# Side-chain changes in a minibinder against the Ig-like C2-type domain of human papilin

The face of a β-sheet poses a chemical problem: with no deep pocket to fill, a binder must cover exposed nonpolar groups while compensating the polar groups that it strips of water. This site on the Ig-like C2-type domain of human papilin presents both kinds. Its strands carry serine, threonine, asparagine, arginine and tyrosine, and an adjoining loop contributes glycine, leucine and proline.

Target sequence: LTISGLPPTVTVPEGDTARLLCVVAGESVNIRWSRNGLPVQADGHRVHQSPDGTLLIYNLRARDEGSYTCSAYQGSQAVSRSTEVK

Starting binder, a helical protein of 93 residues: MSAAEGLAFFLINAFEADKHGLLEEFLDYIGDYYMSEMAPGDHGLIRYHVRVLKRLSKEGRERFREVFREIMSMNISEEEALRKLEEALEEAQ

Co-folded model of the target and the binder:
């Protein structure tokens, strides 16, 4: 169980869209996102999680900066990867 | 979701919050978030981890985090993973 496609840092101009990929091989993988350890909730306006696990943050603002963690669970295994959004 | 899955997500994020100086806030407010997605019979598991994490030294939490990562990479049953996690948490105290 591994996570790919997520670089250690993602730099996004204010006002643009952050696209955080979380590519996990395997079936029935549950994927969750957090910011600085606190769960990220898709609000239907600026923050969306695609069915494939990608997190989209539209119209990025300074308050959206932080360490974003993609967590994946399958079977009895769990893995996470973090990226710094600036 | 299963007890093992819920605990895994809870611990991953607890350790991330700890890195950012937010562990206390995480344990006070976010634990309920994970319990709401778990069967009521499994809520005690999360509450136990909250209590112990609040008491552990920084070194104890770091030891538990490393063993947690090892356990979550093993090809074992969820039941055995939960047993190993309990042992690791006790040893970190």
């Amino acid at each position: 169980l591994t996570i790919s496609g997520l670089p250690p840092t993602v730099t996004v101009p204010e006002g643009d869209t952050a696209r955080l990929l979380c590519v996990v091989a395997g079936e029935s993988v549950n994927i969750r996102w957090s910011r600085n350890g606190l769960p990220v909730q898709a609000d239907g306006h600026r923050v969306h999680q695609s069915p494939d696990g990608t997190l989209l943050i539209y119209n990025l603002r300074a308050r959206d900066e932080g360490s974003y963690t993609c967590s994946a669970y399958q079977g009895s295994q769990a893995v996470s990867r973090s990226t710094e959004v600036k | 979701m299963s007890a093992a899955e819920g605990l895994a997500f809870f611990l991953i994020n607890a350790f991330e919050a700890d890195k950012h100086g937010l562990l206390e806030e995480f344990l006070d407010y976010i634990g309920d978030y994970y319990m709401s997605e778990m069967a009521p019979g499994d809520h005690g598991l999360i509450r136990y981890h909250v209590r112990v994490l609040k008491r552990l030294s920084k070194e104890g939490r770091e030891r538990f985090r490393e063993v947690f990562r090892e356990i979550m990479s093993m090809n074992i049953s969820e039941e055995e993973a939960l047993r190993k996690l309990e042992e690791a948490l006790e040893e970190a105290q």

All structures and binding outcomes described here are computed rather than measured. Each variant is made from, and compared with, the baseline, meaning the best design up to that point. Target residues are identified as such, and all others belong to the binder.

## 1. Met72 to Tyr

With Met72 changed to Tyr, the binder's hold on the target is predicted to stay about the same. In helix 4, Met72 rests against target Ala78 and shares a backbone-to-backbone hydrogen bond with it. Tyrosine keeps both interactions and also reaches target Tyr73. The main-chain bond, available to either residue, may matter more than the added ring contact. Met72 is retained.

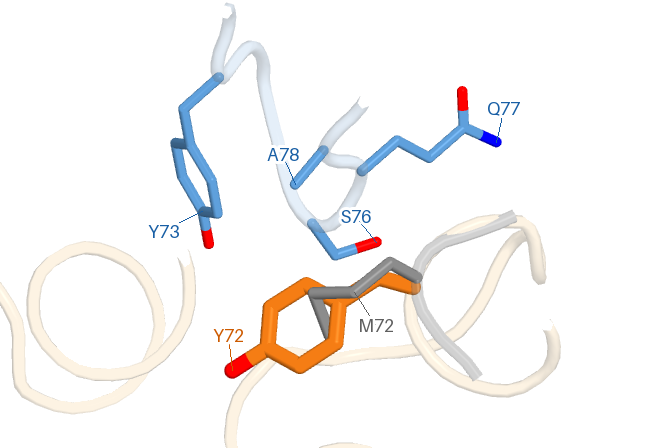
Met72 to Tyr, with the old side chain in gray, the new one in orange, and target Tyr73, Ser76, Gln77 and Ala78 in blue. Each close-up shows one of several predicted models, with close polar atoms joined by dashes; the text counts only contacts that most of the models share.

## 2. Tyr33 to Met

The Tyr33 to Met variant is expected to keep roughly the affinity of the baseline. Both side chains lie against target Pro39 from helix 2, and the variant also brings Met1 against target Arg32. Methionine plausibly supplies enough nonpolar surface to replace the ring over the proline. The baseline is unchanged.

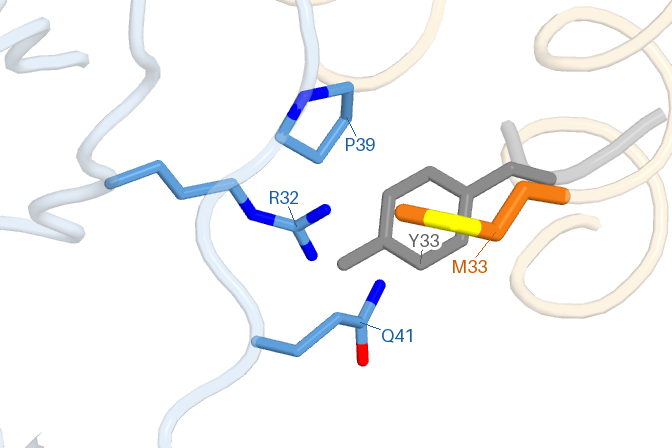
Tyr33 to Met, with target Arg32, Pro39 and Gln41.

## 3. Glu5 to Asp

When introduced into this binder, Glu5 to Asp severely impairs predicted binding. Glu5, in helix 1, hydrogen-bonds to target Asn30 and lies against both that residue and target Tyr73. The variant cannot be placed reliably on the target. Aspartate keeps the charge but is a methylene shorter, which suggests that reach matters here. Glu5 stays.

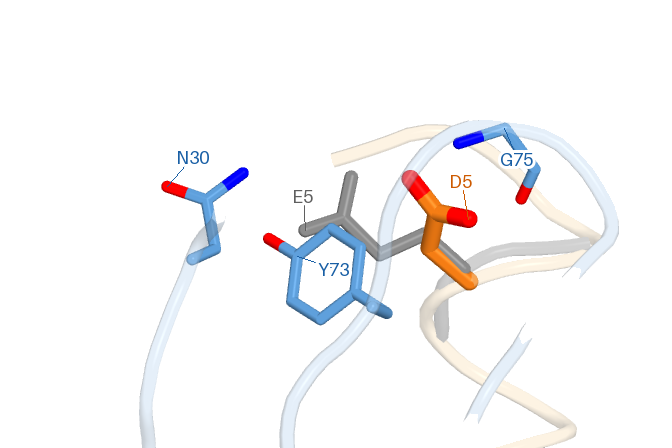
Glu5 to Asp, with target Asn30, Tyr73 and Gly75.

## 4. Ile12 to His

With Ile12 changed to His, the modelled hold on the target loosens greatly. Ile12 extends from helix 1 over target Ser71 and Ser80, whereas the histidine variant yields no trustworthy bound arrangement. Although serines are polar, this patch of sheet may suit a branched aliphatic group better than a polar ring. The change is discarded.

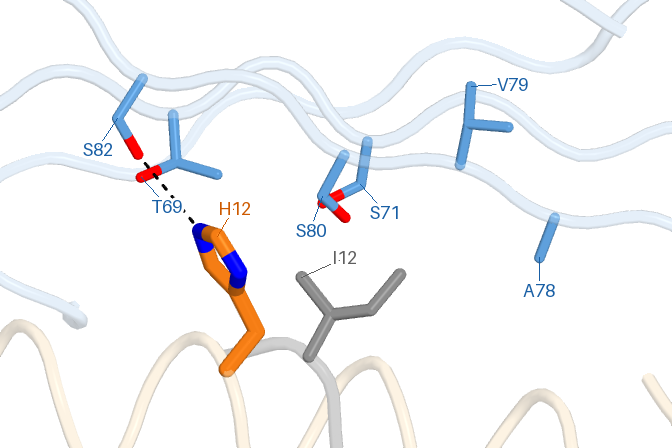
Ile12 to His, with target residues including Thr69, Ser71 and Ser80.

## 5. Ala4 to Tyr

The Ala4 to Tyr variant is predicted to lose much of its affinity. Ala4, in helix 1, only grazes target Tyr73. Tyrosine meets target Ser76 and hydrogen-bonds to its backbone, while Met1, Ile12 and Met74 also find new partners. However, Phe9 loses target Asn30 and Ser71, and Ile12 also leaves that serine. The long, rigid ring may shift helix 1 out of its seat on the sheet. It is not carried forward.

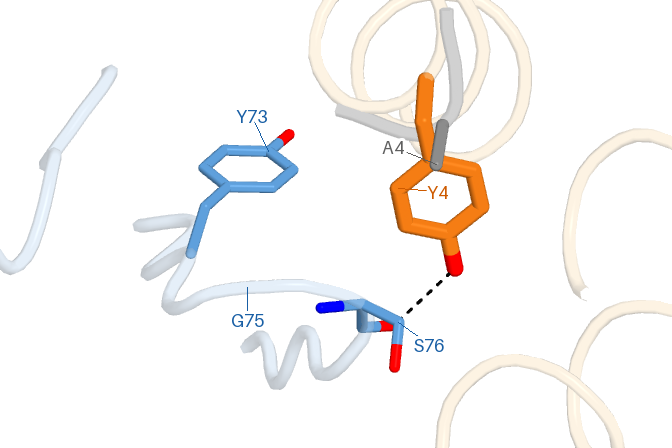
Ala4 to Tyr, with target Tyr73, Gly75 and Ser76.

## 6. Asn13 to Asp and Gly41 to Glu

Introduced together, Asn13 to Asp and Gly41 to Glu improve computed binding. In helix 1, Asp13 hydrogen-bonds to target Ser34 and sits against target Gly37, just as asparagine does. Position 41, in helix 3, makes no lasting target contact in either form. The contacts therefore do not explain the gain, and neither change can be credited alone. Both enter the baseline.

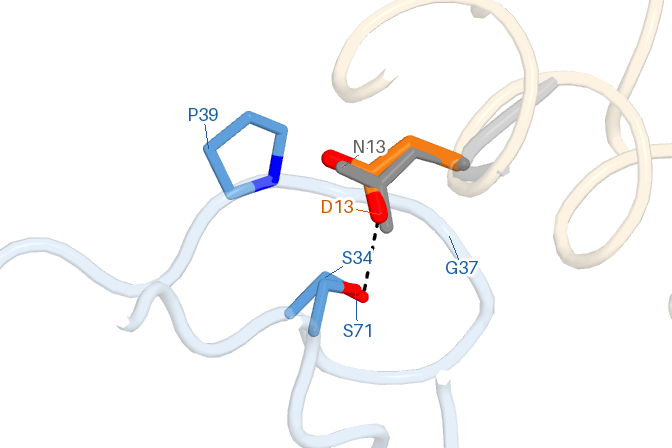
Asn13 to Asp, with target Ser34, Gly37, Pro39 and Ser71.

## 7. Ala4 to Leu

Provided Ala4 to Leu is present, the binder's hold is predicted to tighten. Where alanine scarcely reaches target Tyr73, leucine settles against both that ring and target Ser76. Met72 gains contact with target Gln77, while Glu78 in helix 5 loses target Ser76. Leucine appears to fill the available space without disturbing Phe9 and Ile12 as tyrosine does. Leu4 joins the baseline.

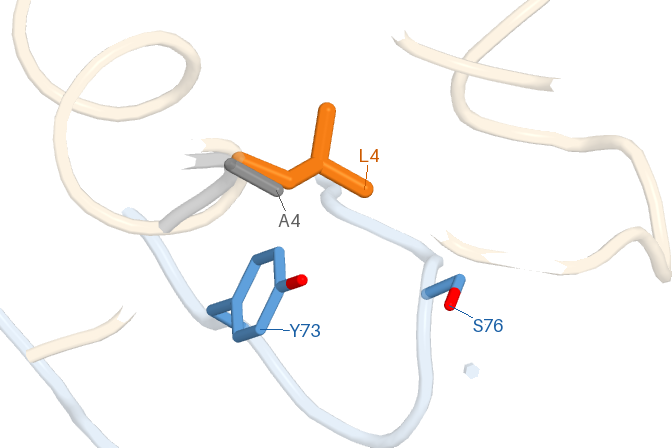
Ala4 to Leu, with target Tyr73 and Ser76.

## 8. Ala8 to Val and Ser77 to Tyr

The variant combining Ala8 to Val and Ser77 to Tyr is expected to lose affinity. Position 8 in helix 1 still meets target Tyr73, and binder loop position 77 still only brushes target Ser76, so the contacts offer no explanation. Valine's β-branch generally suits a helix less well than alanine's methyl, but either change could be responsible. Neither is kept.

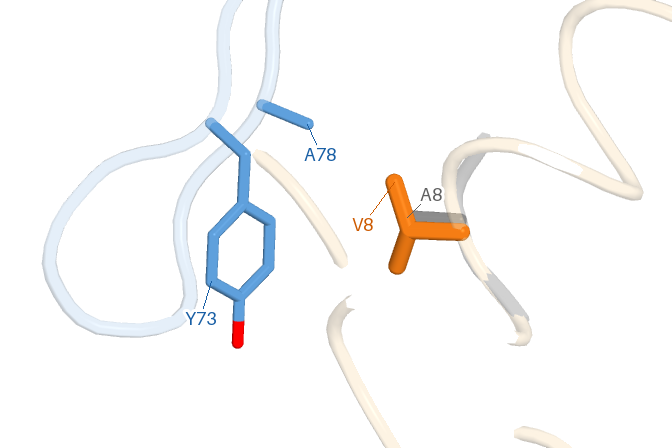
Ala8 to Val, with target Tyr73 and Ala78.

## 9. Leu22 to Tyr

When introduced into the baseline, Leu22 to Tyr impairs predicted binding. Leu22, in helix 2, makes a nonpolar contact with target Leu38. Tyrosine keeps that partner and adds target Asn36, hydrogen-bonding to its backbone. The new bond may not repay the cost of desolvating the hydroxyl and accommodating the ring beside the loop. Leu22 is retained.

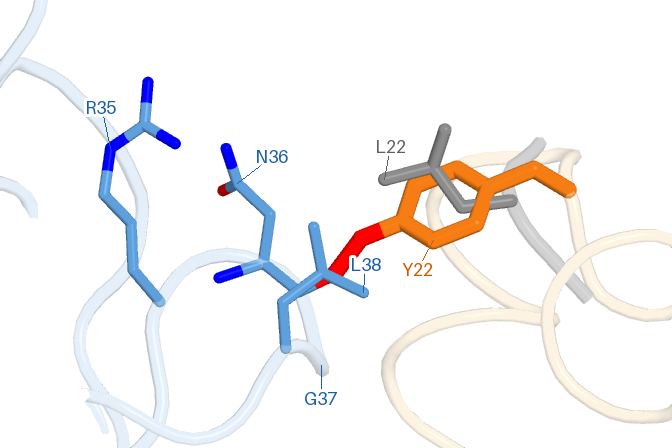
Leu22 to Tyr, with target Arg35, Asn36, Gly37 and Leu38.

## 10. Tyr29 to Glu

With Tyr29 changed to Glu, the computed hold is essentially unaltered. Neither side chain at this helix 2 position engages the target consistently in this baseline, which probably explains why exchanging a ring for a charge matters so little. Tyr29 stays.

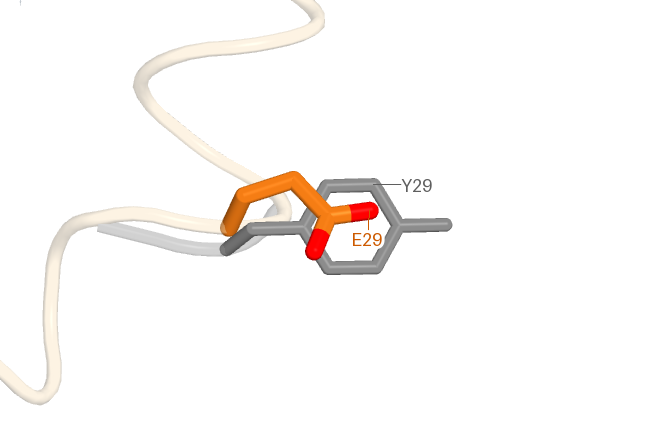
Tyr29 to Glu, with no target residue near enough to be drawn.

## 11. Glu5 to Asp

The Glu5 to Asp variant, now in a background containing Leu4, Asp13 and Glu41, is predicted to suffer a large loss of affinity. Asp5 lies against target Ala78 instead of target Asn30 and Tyr73. Leu4 and Ala8 also lose target Tyr73, and Glu16 loses target Thr69, although Met1 and Phe26 gain contacts. This rearrangement suggests that glutamate's hydrogen bond to target Asn30 helps keep helix 1 in register. The change is again discarded.

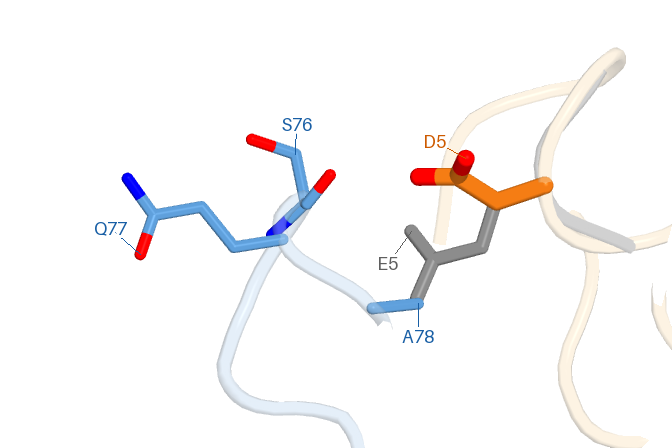
Glu5 to Asp, with the old binder superimposed on the new pose beside target Ser76, Gln77 and Ala78.

## 12. Glu16 to Arg and Tyr33 to Val

Introduced together, Glu16 to Arg and Tyr33 to Val greatly impair modelled binding. In the baseline, Glu16 of helix 1 rests on target Thr69 and Tyr33 on target Pro39; the variant's position on the target is uncertain. Charge reversal at 16, shorter reach at 33, or both could account for the loss. Neither change is kept.

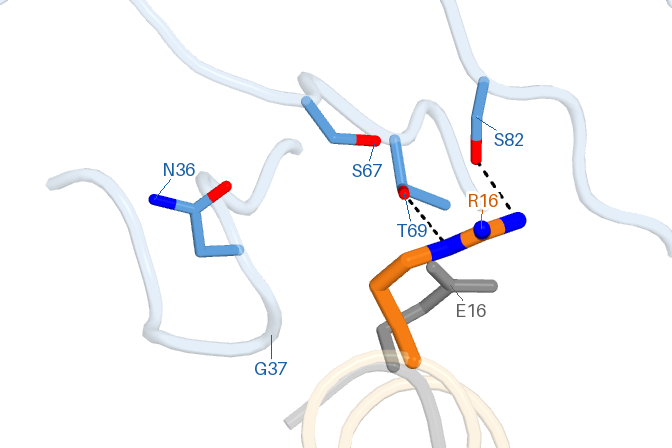
Glu16 to Arg, with target Asn36, Gly37, Ser67, Thr69 and Ser82.

## 13. Ala17 to Leu

With Ala17 changed to Leu, the hold is predicted to loosen sharply. Ala17, in helix 1, sits against target Gly37. Leucine additionally touches target Asn36, and Glu16 gains a hydrogen bond to target Ser82, but His20 loses target Asn36 and Ile30 loses target Pro39. Glycine permits a close approach, so extra bulk opposite it may wedge the binder away from the loop. Ala17 is retained.

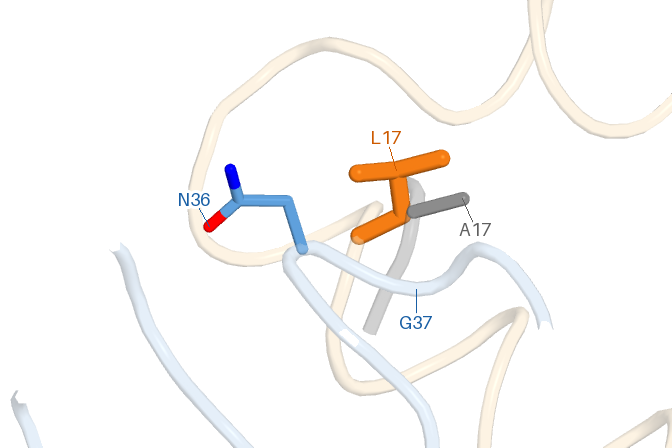
Ala17 to Leu, with target Asn36 and Gly37.

## 14. Ala17 to Tyr

The Ala17 to Tyr variant is expected to bind far more weakly than the baseline. Once the methyl group facing target Gly37 becomes a phenolic side chain, no dependable model of the complex emerges. As with leucine, crowding is the likely cause. The baseline is unchanged.

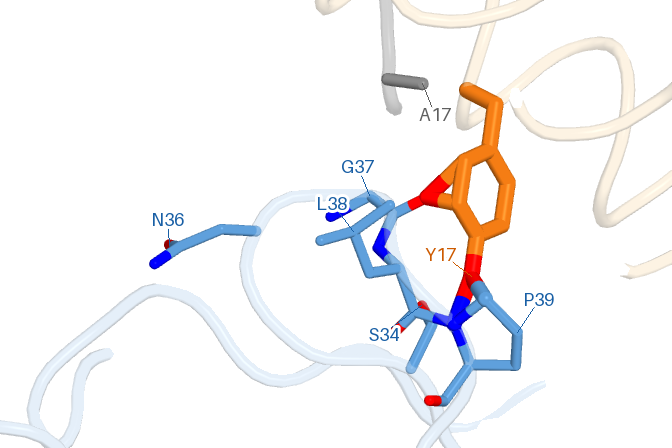
Ala17 to Tyr, with target Ser34 and Asn36 through Pro39.

## 15. Ile76 to Gln

When introduced into this binder, Ile76 to Gln has little effect on predicted binding. Both residues at this binder loop position make only glancing contact with target Ser76, so the side chain's polarity seems to matter little. Ile76 stays.

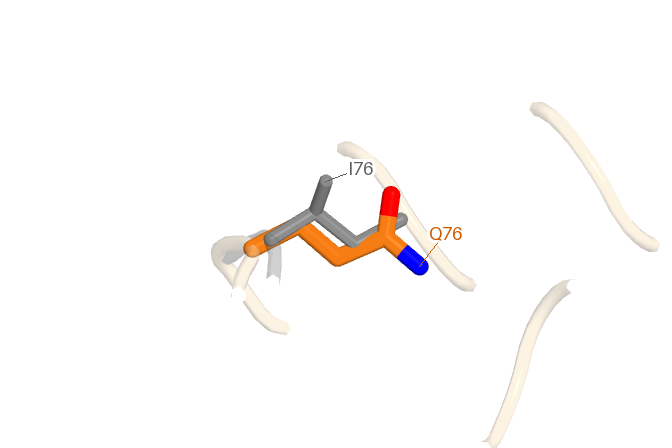
Ile76 to Gln, with no target residue close enough to appear.

## 16. Phe26 to Tyr

Provided Phe26 to Tyr is present, the modelled hold tightens greatly. The ring at this helix 2 position exchanges contact with target Gly37 for target Leu38. Ile30 loses target Pro39, but the previously unengaged Tyr29 now covers target Leu38 and Pro39 and hydrogen-bonds to target Gln41. The added hydroxyl shows no hydrogen bond of its own to the target, so the benefit may come from reseating helix 2 and recruiting Tyr29. The earlier tolerance of glutamate at position 29 may thus no longer apply. Tyr26 enters the baseline.

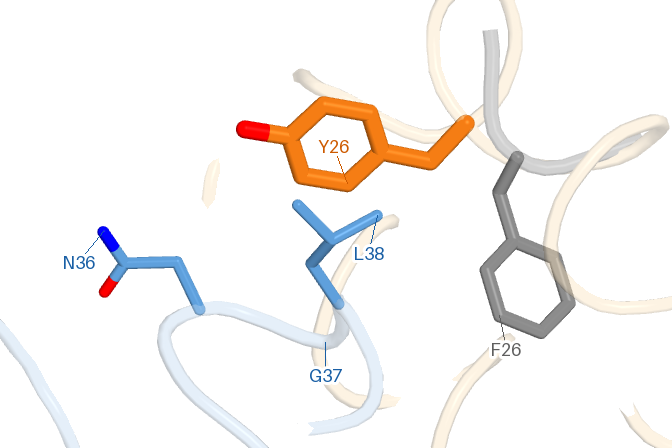
Phe26 to Tyr, with target Asn36, Gly37 and Leu38.

## 17. Asp13 to His and Ala17 to Ile

The variant pairing Asp13 to His with Ala17 to Ile is predicted to lose much of its affinity. His13 touches target Ser34 but lacks aspartate's hydrogen bond to it and its contact with target Gly37. Ile17 presses on that glycine, which Ala17 only skims in this baseline. Ile30 gains target Leu38, but Tyr29 and Tyr34 lose target Pro39, and Tyr29 loses its bond to target Gln41. Lost hydrogen bonding and crowding are both plausible causes, and the changes cannot be separated. Neither is kept.

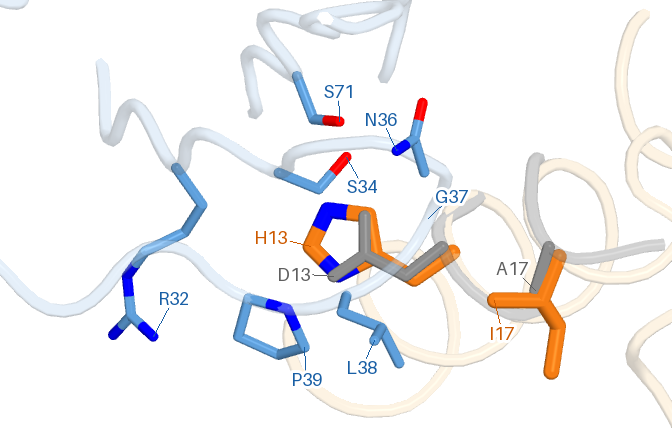
Asp13 to His and Ala17 to Ile, with target residues including Ser34, Asn36, Gly37 and Pro39.

## 18. Tyr33 to Ser

When introduced into the baseline, Tyr33 to Ser impairs computed binding. Tyrosine lies against target Pro39, which serine hardly reaches. Together with the earlier tolerance of methionine, this suggests a need for length and nonpolar surface rather than a hydroxyl. Tyr33 is retained.

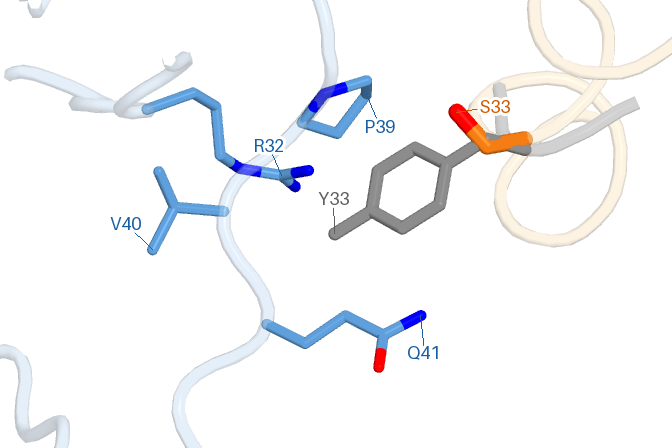
Tyr33 to Ser, with target Arg32, Pro39, Val40 and Gln41.

## 19. Tyr34 to Leu

With Tyr34 changed to Leu, the hold is expected to loosen greatly. Tyr34, in helix 2, meets target Pro39, whereas leucine merely brushes target Arg32. Tyr26 loses target Leu38, and Tyr29 loses target Leu38 and Pro39, while Leu22 and Ile30 take up contacts with that loop. The ring at 34 may therefore help position the whole group of tyrosines. The change is discarded.

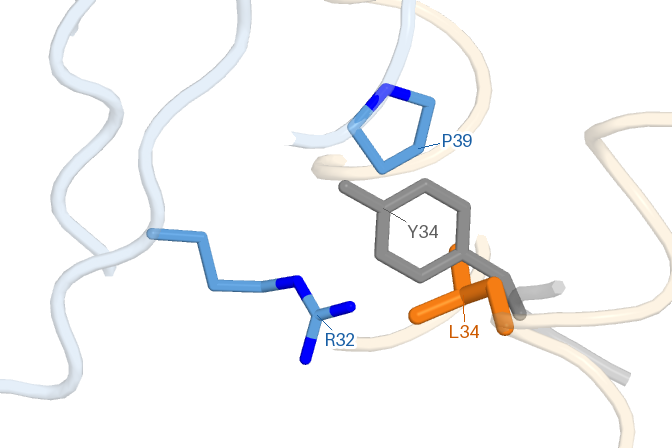
Tyr34 to Leu, with target Arg32 and Pro39.

## The best design and what the predictions favor

The best design is variant 16, which carries Ala4 to Leu, Asn13 to Asp, Phe26 to Tyr and Gly41 to Glu. It is predicted to bind far better than the starting binder, and its interface is modelled with confidence.

Final sequence: MSALEGLAFFLIDAFEADKHGLLEEYLDYIGDYYMSEMAPEDHGLIRYHVRVLKRLSKEGRERFREVFREIMSMNISEEEALRKLEEALEEAQ

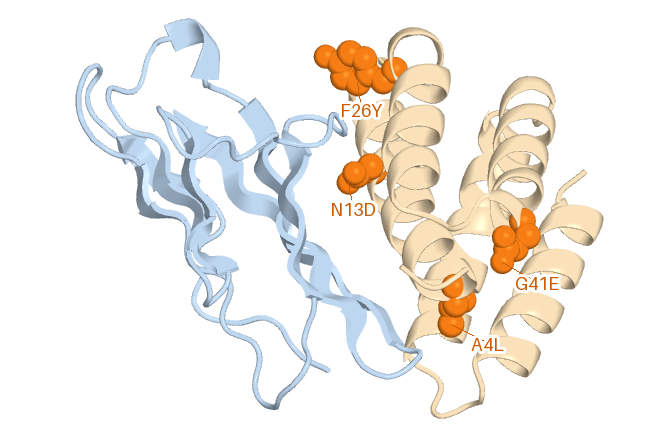
The final complex, with the target in pale blue, the binder in pale orange, and side chains that differ from the start as orange spheres.

Along the target's strands, the predictions favor a closely seated helix 1. Leu4 and Ala8 provide aliphatic surface for target Tyr73, Phe9 and Ile12 cover the sheet around target Ser71, and Glu16 meets target Thr69. Position 5 calls for glutamate's reach to target Asn30, and position 13 appears to suit a short hydrogen-bonding partner for target Ser34. Glu37 adds a salt bridge to target Arg32, although its importance is untested, and positions 72 and 74 contribute backbone hydrogen bonds to target Ala78 and Gln77.

At the target loop from Asn36 to Gln41, the predictions favor alanine at 17, leucine at 22, tyrosines at 26, 29 and 34, and a long, largely nonpolar side chain at 33. They disfavor tyrosine at 4 or 22, histidine at 12, added bulk at 17, much shorter reach at 33, aspartate at 5 and leucine at 34. Above all, they argue against a new contact or hydrogen bond that comes at the cost of unseating helix 1 from the sheet or the helix 2 tyrosines from the loop.